The target is a DUF4143 domain-containing protein from Eubacteriales, or possibly one domain of it: MKSISIYTITRNQNIEQLQKLEHQLSGRDYFLKIREWELESMKALTAELETCMEDVYALRFFYSFQIPRLGKEFDLLQIKEDQIVNIELKSGVVSDEAICRQLLQNRYYLSVLGRTIHSYTYISSQNRLVRLTNHDHIAEADWDELCRALK

The starting design is a 65-residue minibinder: GETLEELEREFMRVLKRIFEVKIEIYDWYGEPNGDPREFRRLMRELEELERELERLREAIERERR

The predicted pose of the binder on its target:
């Protein structure tokens, strides 16, 4: 699976075309089932990033990065030499406790790579961005801060 | 027997290697002239690592109270 441009995959495509494009771009040997809410969440995220950075088209993420034997899937991972940014996508209402639990588990697994980890969840129905703090709770996050981490 | 602490360290070591191998596979797809022998080697290593990870997870679960 290759990292992919979220700008490219979110251009006005229907779900069937998106699944074919994702298969081609990622190189995975199966078609990832992508639901409309997932596409809409990525579109909403991309739109917000466009407000705080110019080169959104250049952003590349591993999308739906899976470790099957753990039953683990990371929605978006940007892996750089000195840091990792993980962004989880939610469309509907999810408790802060569930968000925190997921991000703590994600950070725990990603910590094996020995890099600084920036962990976020974007809830598209609320246009709400939250992050995992160094004190192991979630807080409202600043879009400018996320844009600086991604650059 | 290994202790729980030893099992957890080995689990994390194997997990780290799984991430590394998956990233190498992803880089291989990014190369226009990637060597198919290298791809097959990476896929076989990944399969072995994932089986090992599962065994370690199960062993850890048995040792926890």
């Amino acid at each position: 699976m290759k990292s992919i441009s979220i700008y490219t995959i979110t251009r006005n495509q229907n779900i069937e075309q998106l699944q074919k494009l994702e298969h081609q771009l990622s190189g995975r040997d199966y078609f990832l089932k992508i639901r409309e809410w997932e596409l809409e969440s990525m579109k909403a995220l991309t739109a917000e990033l466009e407000t705080c950075m110019e080169d959104v088209y250049a952003l590349r993420f591993f999308y739906s990065f899976q470790i099957p034997r753990l039953g683990k899937e990371f929605d978006l991972l940007q892996i750089k030499e000195d840091q990792i940014v993980n962004i989880e996508l939610k469309s509907g209402v999810v408790s802060d406790e569930a968000i925190c639990r997921q991000l703590l588990q994600n950070r725990y697994y990603l910590s094996v790579l020995g890099r600084t980890i920036h962990s976020y969840t974007y809830i598209s129905s609320q246009n709400r961005l939250v992050r995992l703090t160094n004190h192991d709770h979630i807080a409202e996050a600043d879009w400018d801060e996320l844009c600086r981490a991604l650059k | 027997g290994e202790t729980l602490e030893e099992l957890e360290r080995e689990f994390m070591r194997v997990l780290k290697r799984i991430f590394e191998v998956k990233i190498e596979i992803y880089d291989w797809y990014g190369e226009p002239n990637g060597d198919p022998r290298e791809f097959r080697r990476l896929m076989r290593e990944l399969e072995e690592l994932e089986r090992e990870l599962e065994r370690l997870r199960e062993a850890i679960e048995r040792e926890r109270r």

The site on the target combines strand residues, including Phe62, Phe65, Gln66, Ile67 and Ile79, with helical residues such as Arg69, Leu70, Tyr108, Tyr109 and Val112. The binder lays its first helix across this largely hydrophobic surface, while its second helix passes target Arg69 and Leu70. Every structure and binding effect described here is computed, not measured. Each mutant is made from the best design so far, the incumbent, and compared with it.

Is predicted binding preserved, improved or reduced following p.Leu53Tyr? Binder Leu53 sits in the second helix and rests against target Leu70.

Prediction: Greatly reduced. The model cannot place the mutant reliably, so there are no new contacts to read. A plausible reason is that tyrosine's large, rigid ring does not fit a space that suits leucine.

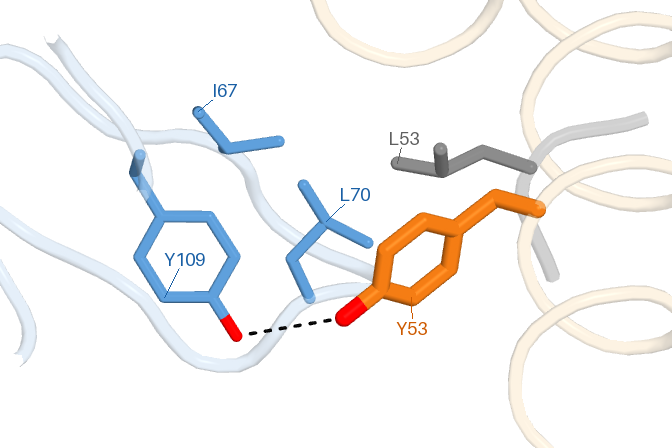
The p.Leu53Tyr replacement, with the old side chain in gray, the new one in orange, and target Ile67, Leu70 and Tyr109 in blue. The close-ups each come from a single predicted structure, whose polar contacts are dashed; the discussion ignores those that don't recur across predictions.

Would p.Phe11Ile + p.Lys16Trp + p.Glu50Met be expected to bind less well than the incumbent? In the binder's first helix, Phe11 touches target Leu70 and Tyr109, and Lys16 touches target Val112. In the second, Glu50 lies against target Arg69.

Prediction: Yes, far less well. No trustworthy pose emerges. The mutant gives up an aromatic ring, adds a bulky one elsewhere and removes charges, and this result cannot separate their effects.

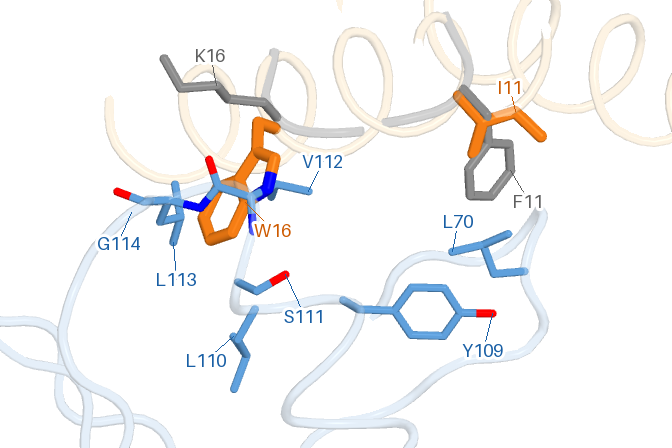
The p.Lys16Trp and p.Phe11Ile replacements, with target Leu70, Tyr109, Val112 and Leu113.

Is p.Glu50Ile predicted to improve, impair or maintain binding? It trades the binder's glutamate beside target Arg69 for a branched hydrocarbon.

Prediction: Likely maintains. Ile50 contacts target Pro68 as well as Arg69. Elsewhere, binder Lys22 gains a salt bridge to target Glu22, while binder Phe11 loses touch with target Tyr109. These gains and losses may roughly cancel, and the starting design stays the incumbent.

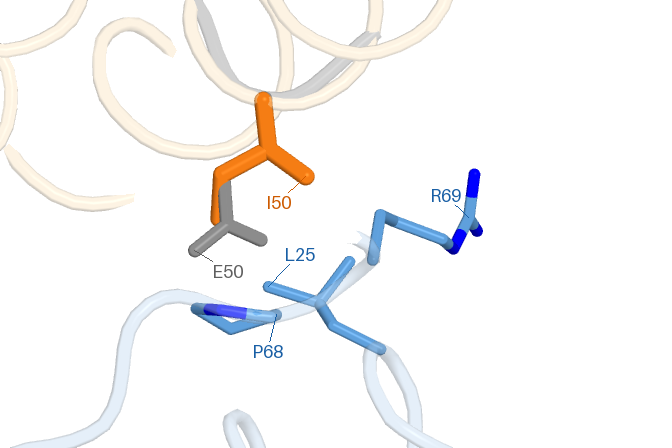
The p.Glu50Ile replacement, with target Leu25, Pro68 and Arg69.

Is modelled binding preserved, improved or reduced by p.Lys16Ile? Binder Lys16 leans on target Val112 from the first helix.

Prediction: Greatly reduced. The mutant has no dependable modelled pose, so contacts cannot explain the loss. Isoleucine looks like a natural partner for valine, but lysine may suit this spot because it offers both a flexible hydrocarbon stem and a charged tip that can face water.

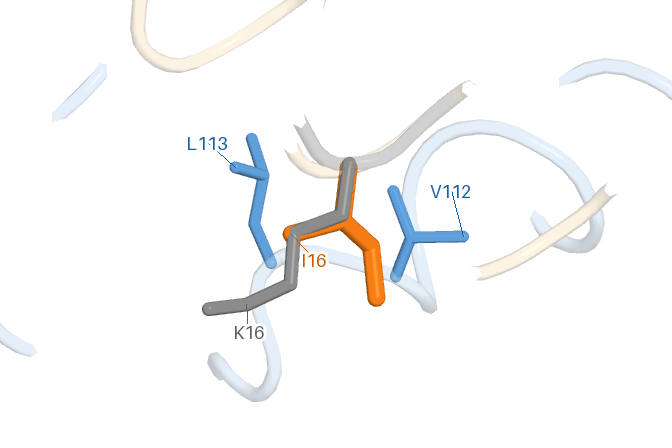
The p.Lys16Ile replacement, with target Val112 and Leu113.

Is p.Leu15His predicted to bind less well than the incumbent? Binder Leu15, in the first helix, nestles against target Tyr109 and Val112.

Prediction: Yes, much less well. Where the binder sits becomes uncertain. Histidine probably brings polar ring nitrogens into a greasy patch, where they would shed water without finding good hydrogen-bond partners.

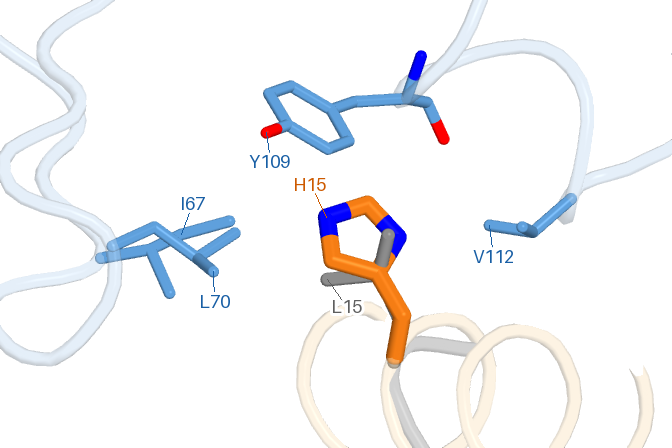
The p.Leu15His replacement, with target Ile67, Leu70, Tyr109 and Val112.

Is p.Arg57Leu expected to improve, impair or maintain binding? Binder Arg57, in the second helix, donates a hydrogen bond to the backbone of target Arg69.

Prediction: Likely improves. Leu57 gives up that bond and packs against target Leu70. Hydrophobic contact seems to be worth more here, and removing a positive charge near target Arg69 may also help. This mutant becomes the incumbent.

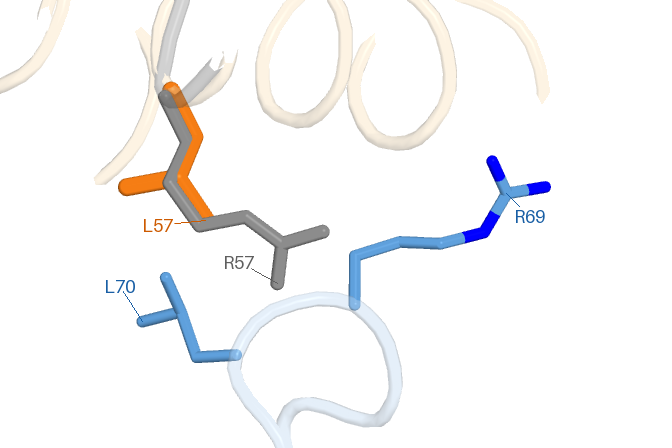
The p.Arg57Leu replacement, with target Arg69 and Leu70.

Is predicted binding preserved, improved or reduced following p.Met12Lys + p.Tyr26Leu + p.Glu54Gly? In the binder's first helix, Met12 touches target Tyr108 and Val112, and Tyr26 touches target Phe62 and Phe65. In the second, Glu54 forms a salt bridge with target Arg69.

Prediction: Improved. The binder shifts on the target. Lys12 keeps methionine's partners, Leu26 retains target Phe62, and Gly54 only grazes target Arg69, from which binder Glu50 also draws away. These contacts do not explain the gain, and no single replacement can take the credit. All three are carried forward.

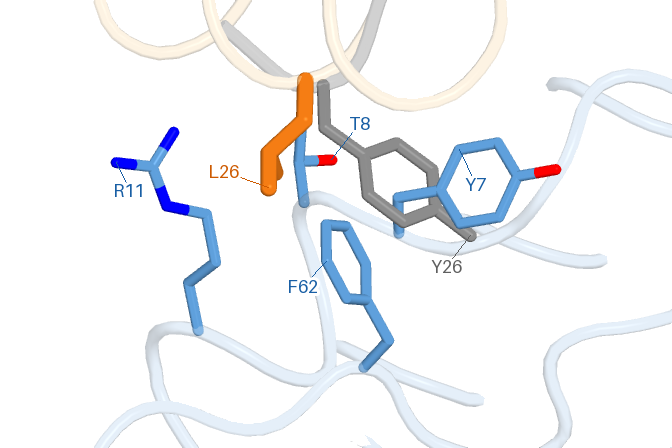
The p.Tyr26Leu replacement, with target Tyr7, Thr8, Arg11 and Phe62.

Would p.Glu50Asp be expected to bind less well than the incumbent? Binder Glu50 now makes only glancing contact with target Pro68 and Arg69.

Prediction: No, it is expected to bind better. Asp50 packs against target Arg69 and forms both a salt bridge and a backbone hydrogen bond with it. Binder Ile23 also gains contact with target Phe62, and binder Leu53 with target Arg69. The charge is unchanged, so the shorter side chain probably places it better in this pose. Asp50 joins the incumbent.

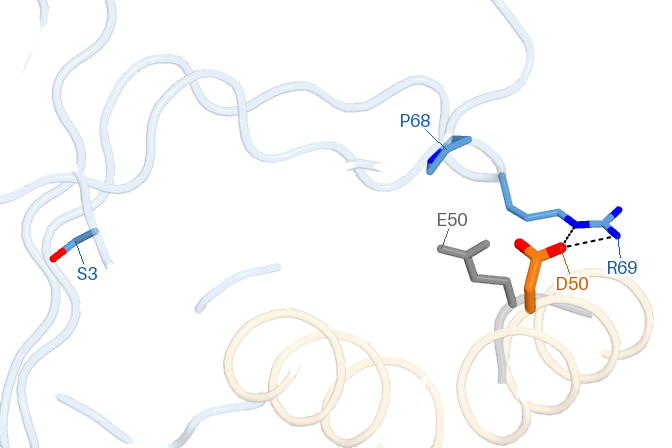
The p.Glu50Asp replacement, with target Ser3, Pro68 and Arg69.

Does p.Leu57Asp improve, impair or maintain predicted binding? In the incumbent, binder Leu57 lies against target Arg69 and Leu70.

Prediction: Likely impairs, and severely. Asp57 makes no lasting contact with the target. Binder Leu15 also loses target Leu70, and binder Leu53 loses target Arg69. A nearby arginine does not guarantee a salt bridge, and this position seems better used for covering target Leu70 with hydrocarbon.

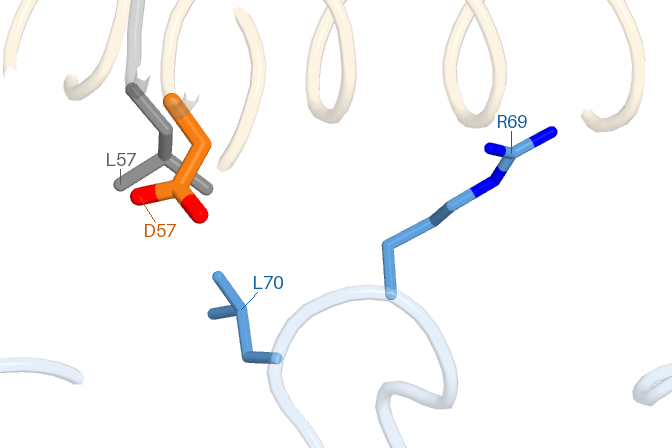
The p.Leu57Asp replacement, with target Arg69 and Leu70.

Is computed binding preserved, improved or reduced by p.Ile23Ser? Binder Ile23, in the first helix, meets the target's strand residues Phe62 and Ile79.

Prediction: Reduced. Ser23 merely brushes target Phe62, Phe65 and Ile79. Small, polar serine probably leaves this hydrophobic patch poorly covered, and a new contact between binder Asp27 and target Lys2 does not make up for it.

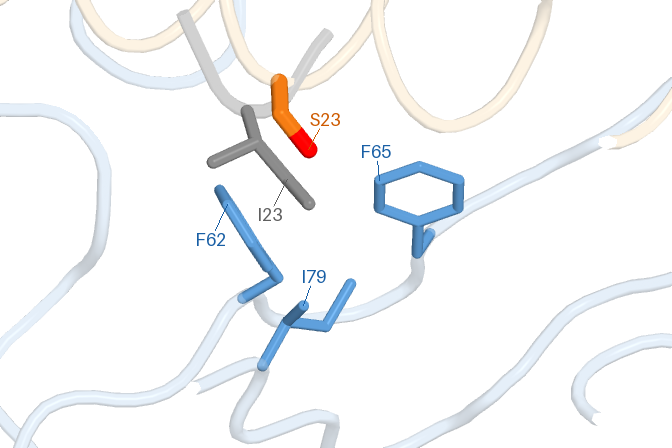
The p.Ile23Ser replacement, with target Phe62, Phe65 and Ile79.

Is p.Leu53Asp predicted to bind less well than the incumbent? Binder Leu53 now touches both Arg69 and Leu70 of the target.

Prediction: Yes, far less well. Asp53 stays against target Arg69 but forms no salt bridge, and the contact with target Leu70 disappears. Together with the tyrosine result, this suggests that the position needs both leucine's nonpolar character and something close to its size.

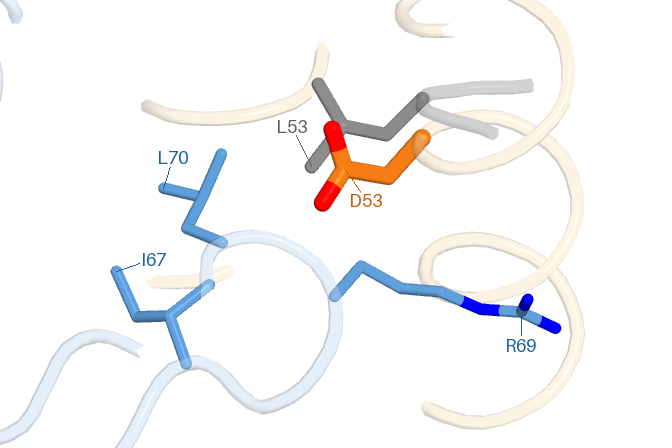
The p.Leu53Asp replacement, with target Ile67, Arg69 and Leu70.

Is p.Lys22Leu expected to improve, impair or maintain binding? Binder Lys22, in the first helix, lies along target Phe65 and hydrogen-bonds to the backbone of target Gln66.

Prediction: Likely impairs, by a wide margin. Leu22 touches target Phe62, Phe65 and Ile79, and binder Ile18 picks up target Phe65, but the hydrogen bond is gone and the pose moves. Binder Leu15 parts from target Ile67 and Leu70, and binder Ile23 from target Phe62. Lysine's bond may hold the helix in register, a job that extra hydrophobic contact cannot do.

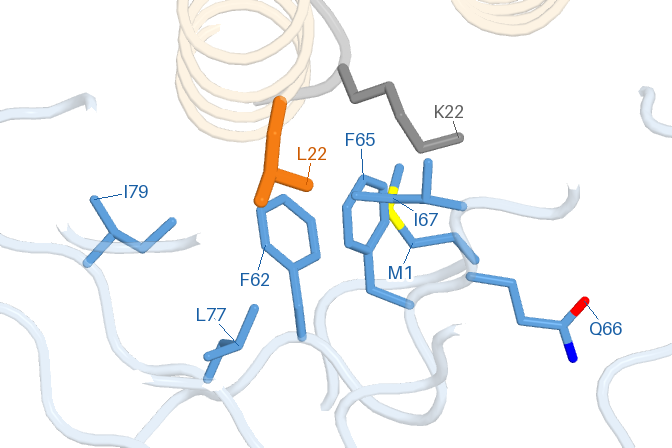
The p.Lys22Leu replacement, with target Phe62, Phe65, Gln66 and Ile79.

Is predicted binding preserved, improved or reduced following p.Lys16Arg + p.Gly30Asp + p.Glu31Arg? Binder Lys16 touches target Val112. Gly30, at the end of the binder's first helix, and Glu31, in the following loop, have no stable target partners.

Prediction: Reduced. Arg16 still touches target Val112, while Asp30 and Arg31 remain unengaged. Binder Tyr29 gains target Lys2, and binder Ile23 loses target Phe62. Glycine often helps a chain turn out of a helix, so its loss may matter, but none of these replacements is tested alone.

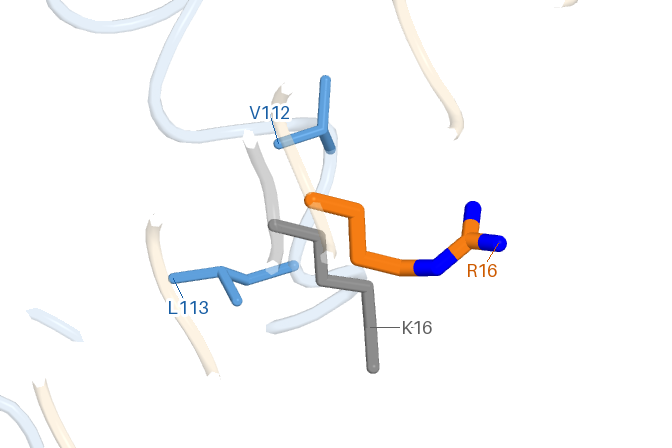
The p.Lys16Arg replacement, with target Val112 and Leu113.

Would p.Lys22Trp be expected to bind less well than the incumbent? It puts a large aromatic ring in place of the binder lysine that contacts target Phe65 and the backbone of target Gln66.

Prediction: Yes, less well. Trp22 packs against target Phe62 and Phe65 without the hydrogen bond. The binder shifts, its Leu15 losing target Ile67 and Leu70 and its Leu53 losing target Leu70. As with leucine, local packing appears to be a poor exchange for a polar anchor.

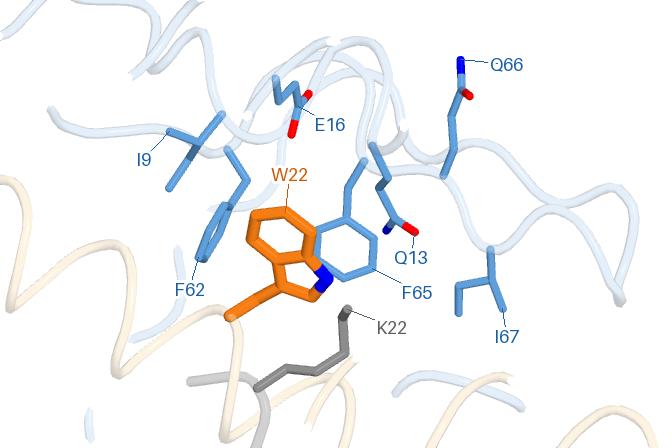
The p.Lys22Trp replacement, with target Phe62, Phe65, Gln66 and Ile67.

Does p.Phe11Val improve, impair or maintain predicted binding? The ring of binder Phe11 spans target Leu70 and Tyr109.

Prediction: Likely impairs, and heavily. Val11 finds no consistent partner on the target, and binder Leu53 loses target Leu70 as well. Valine is hydrophobic but probably too short to bridge the gap.

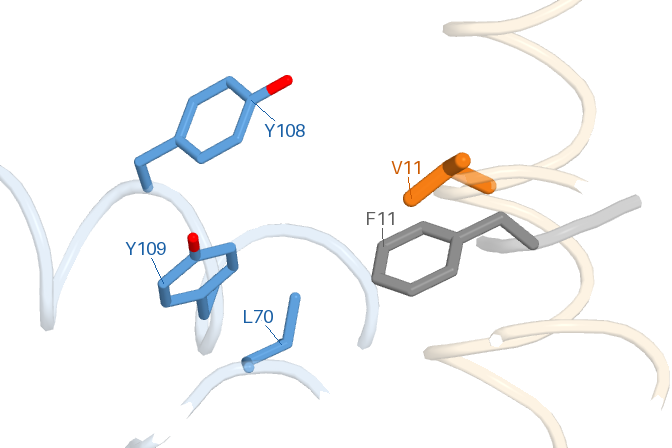
The p.Phe11Val replacement, with target Leu70, Tyr108 and Tyr109.

Is modelled binding preserved, improved or reduced by p.Ile25Tyr + p.Tyr29Gln + p.Leu53Thr? In the binder's first helix, Ile25 has no regular target contact and Tyr29 touches target Leu25. Binder Leu53 rests on target Arg69 and Leu70.

Prediction: Greatly reduced. Tyr25 remains unengaged, Gln29 only skims target Lys2, and Thr53 keeps target Arg69 but not Leu70. Binder Leu15 also loses target Leu70, and binder Asp50 loses its salt bridge and backbone hydrogen bond to target Arg69. The result fits the earlier sensitivity of position 53, although the other replacements may contribute.

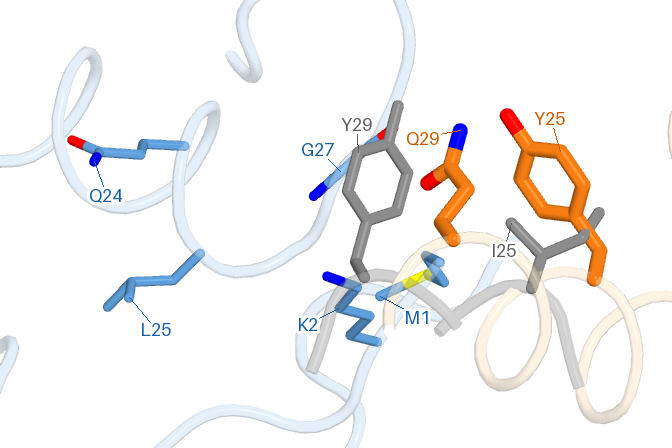
The p.Tyr29Gln and p.Ile25Tyr replacements, with target Lys2, Gln24, Leu25 and Gly27.

The best design overall carries p.Met12Lys + p.Tyr26Leu + p.Glu50Asp + p.Glu54Gly + p.Arg57Leu. Its interface is modelled with confidence, and it is predicted to bind far better than the starting design.

Its sequence is: GETLEELEREFKRVLKRIFEVKIEILDWYGEPNGDPREFRRLMRELEELDRELGRLLEAIERERR

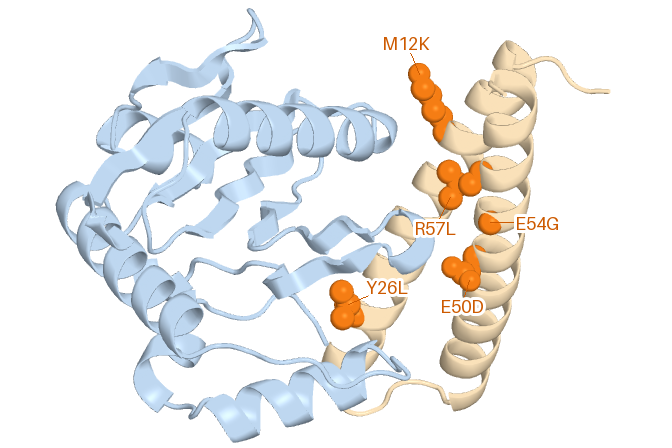
The whole final complex, with the target in pale blue, the binder in pale orange, and side chains that differ from the start as orange spheres.

The predictions favor a binder whose first helix presents a well-fitted hydrophobic face. That means a large ring at position 11 for target Leu70 and Tyr109, leucine at 15 among target Ile67, Leu70, Tyr109 and Val112, and isoleucine at 23 for target Phe62 and Ile79. Binder Phe19 sits at the center, reaching from target Phe65 and Phe74 to Tyr109 and Leu113, though no mutant tests it. Lysine is favored at 22, where it bonds to the backbone of target Gln66, and at 16, beside target Val112.

On the binder's second helix, the predictions favor leucines at 53 and 57 to cover target Leu70, and a short acidic side chain at 50 to pair with target Arg69. Binder Lys12, Leu26 and Gly54 are supported only as a set. The changes to avoid, by these predictions, are polar side chains at 15 or 23, aspartate at 53 or 57, a small residue at 11, a bulky ring at 53, and hydrophobic replacements for the lysines at 16 and 22.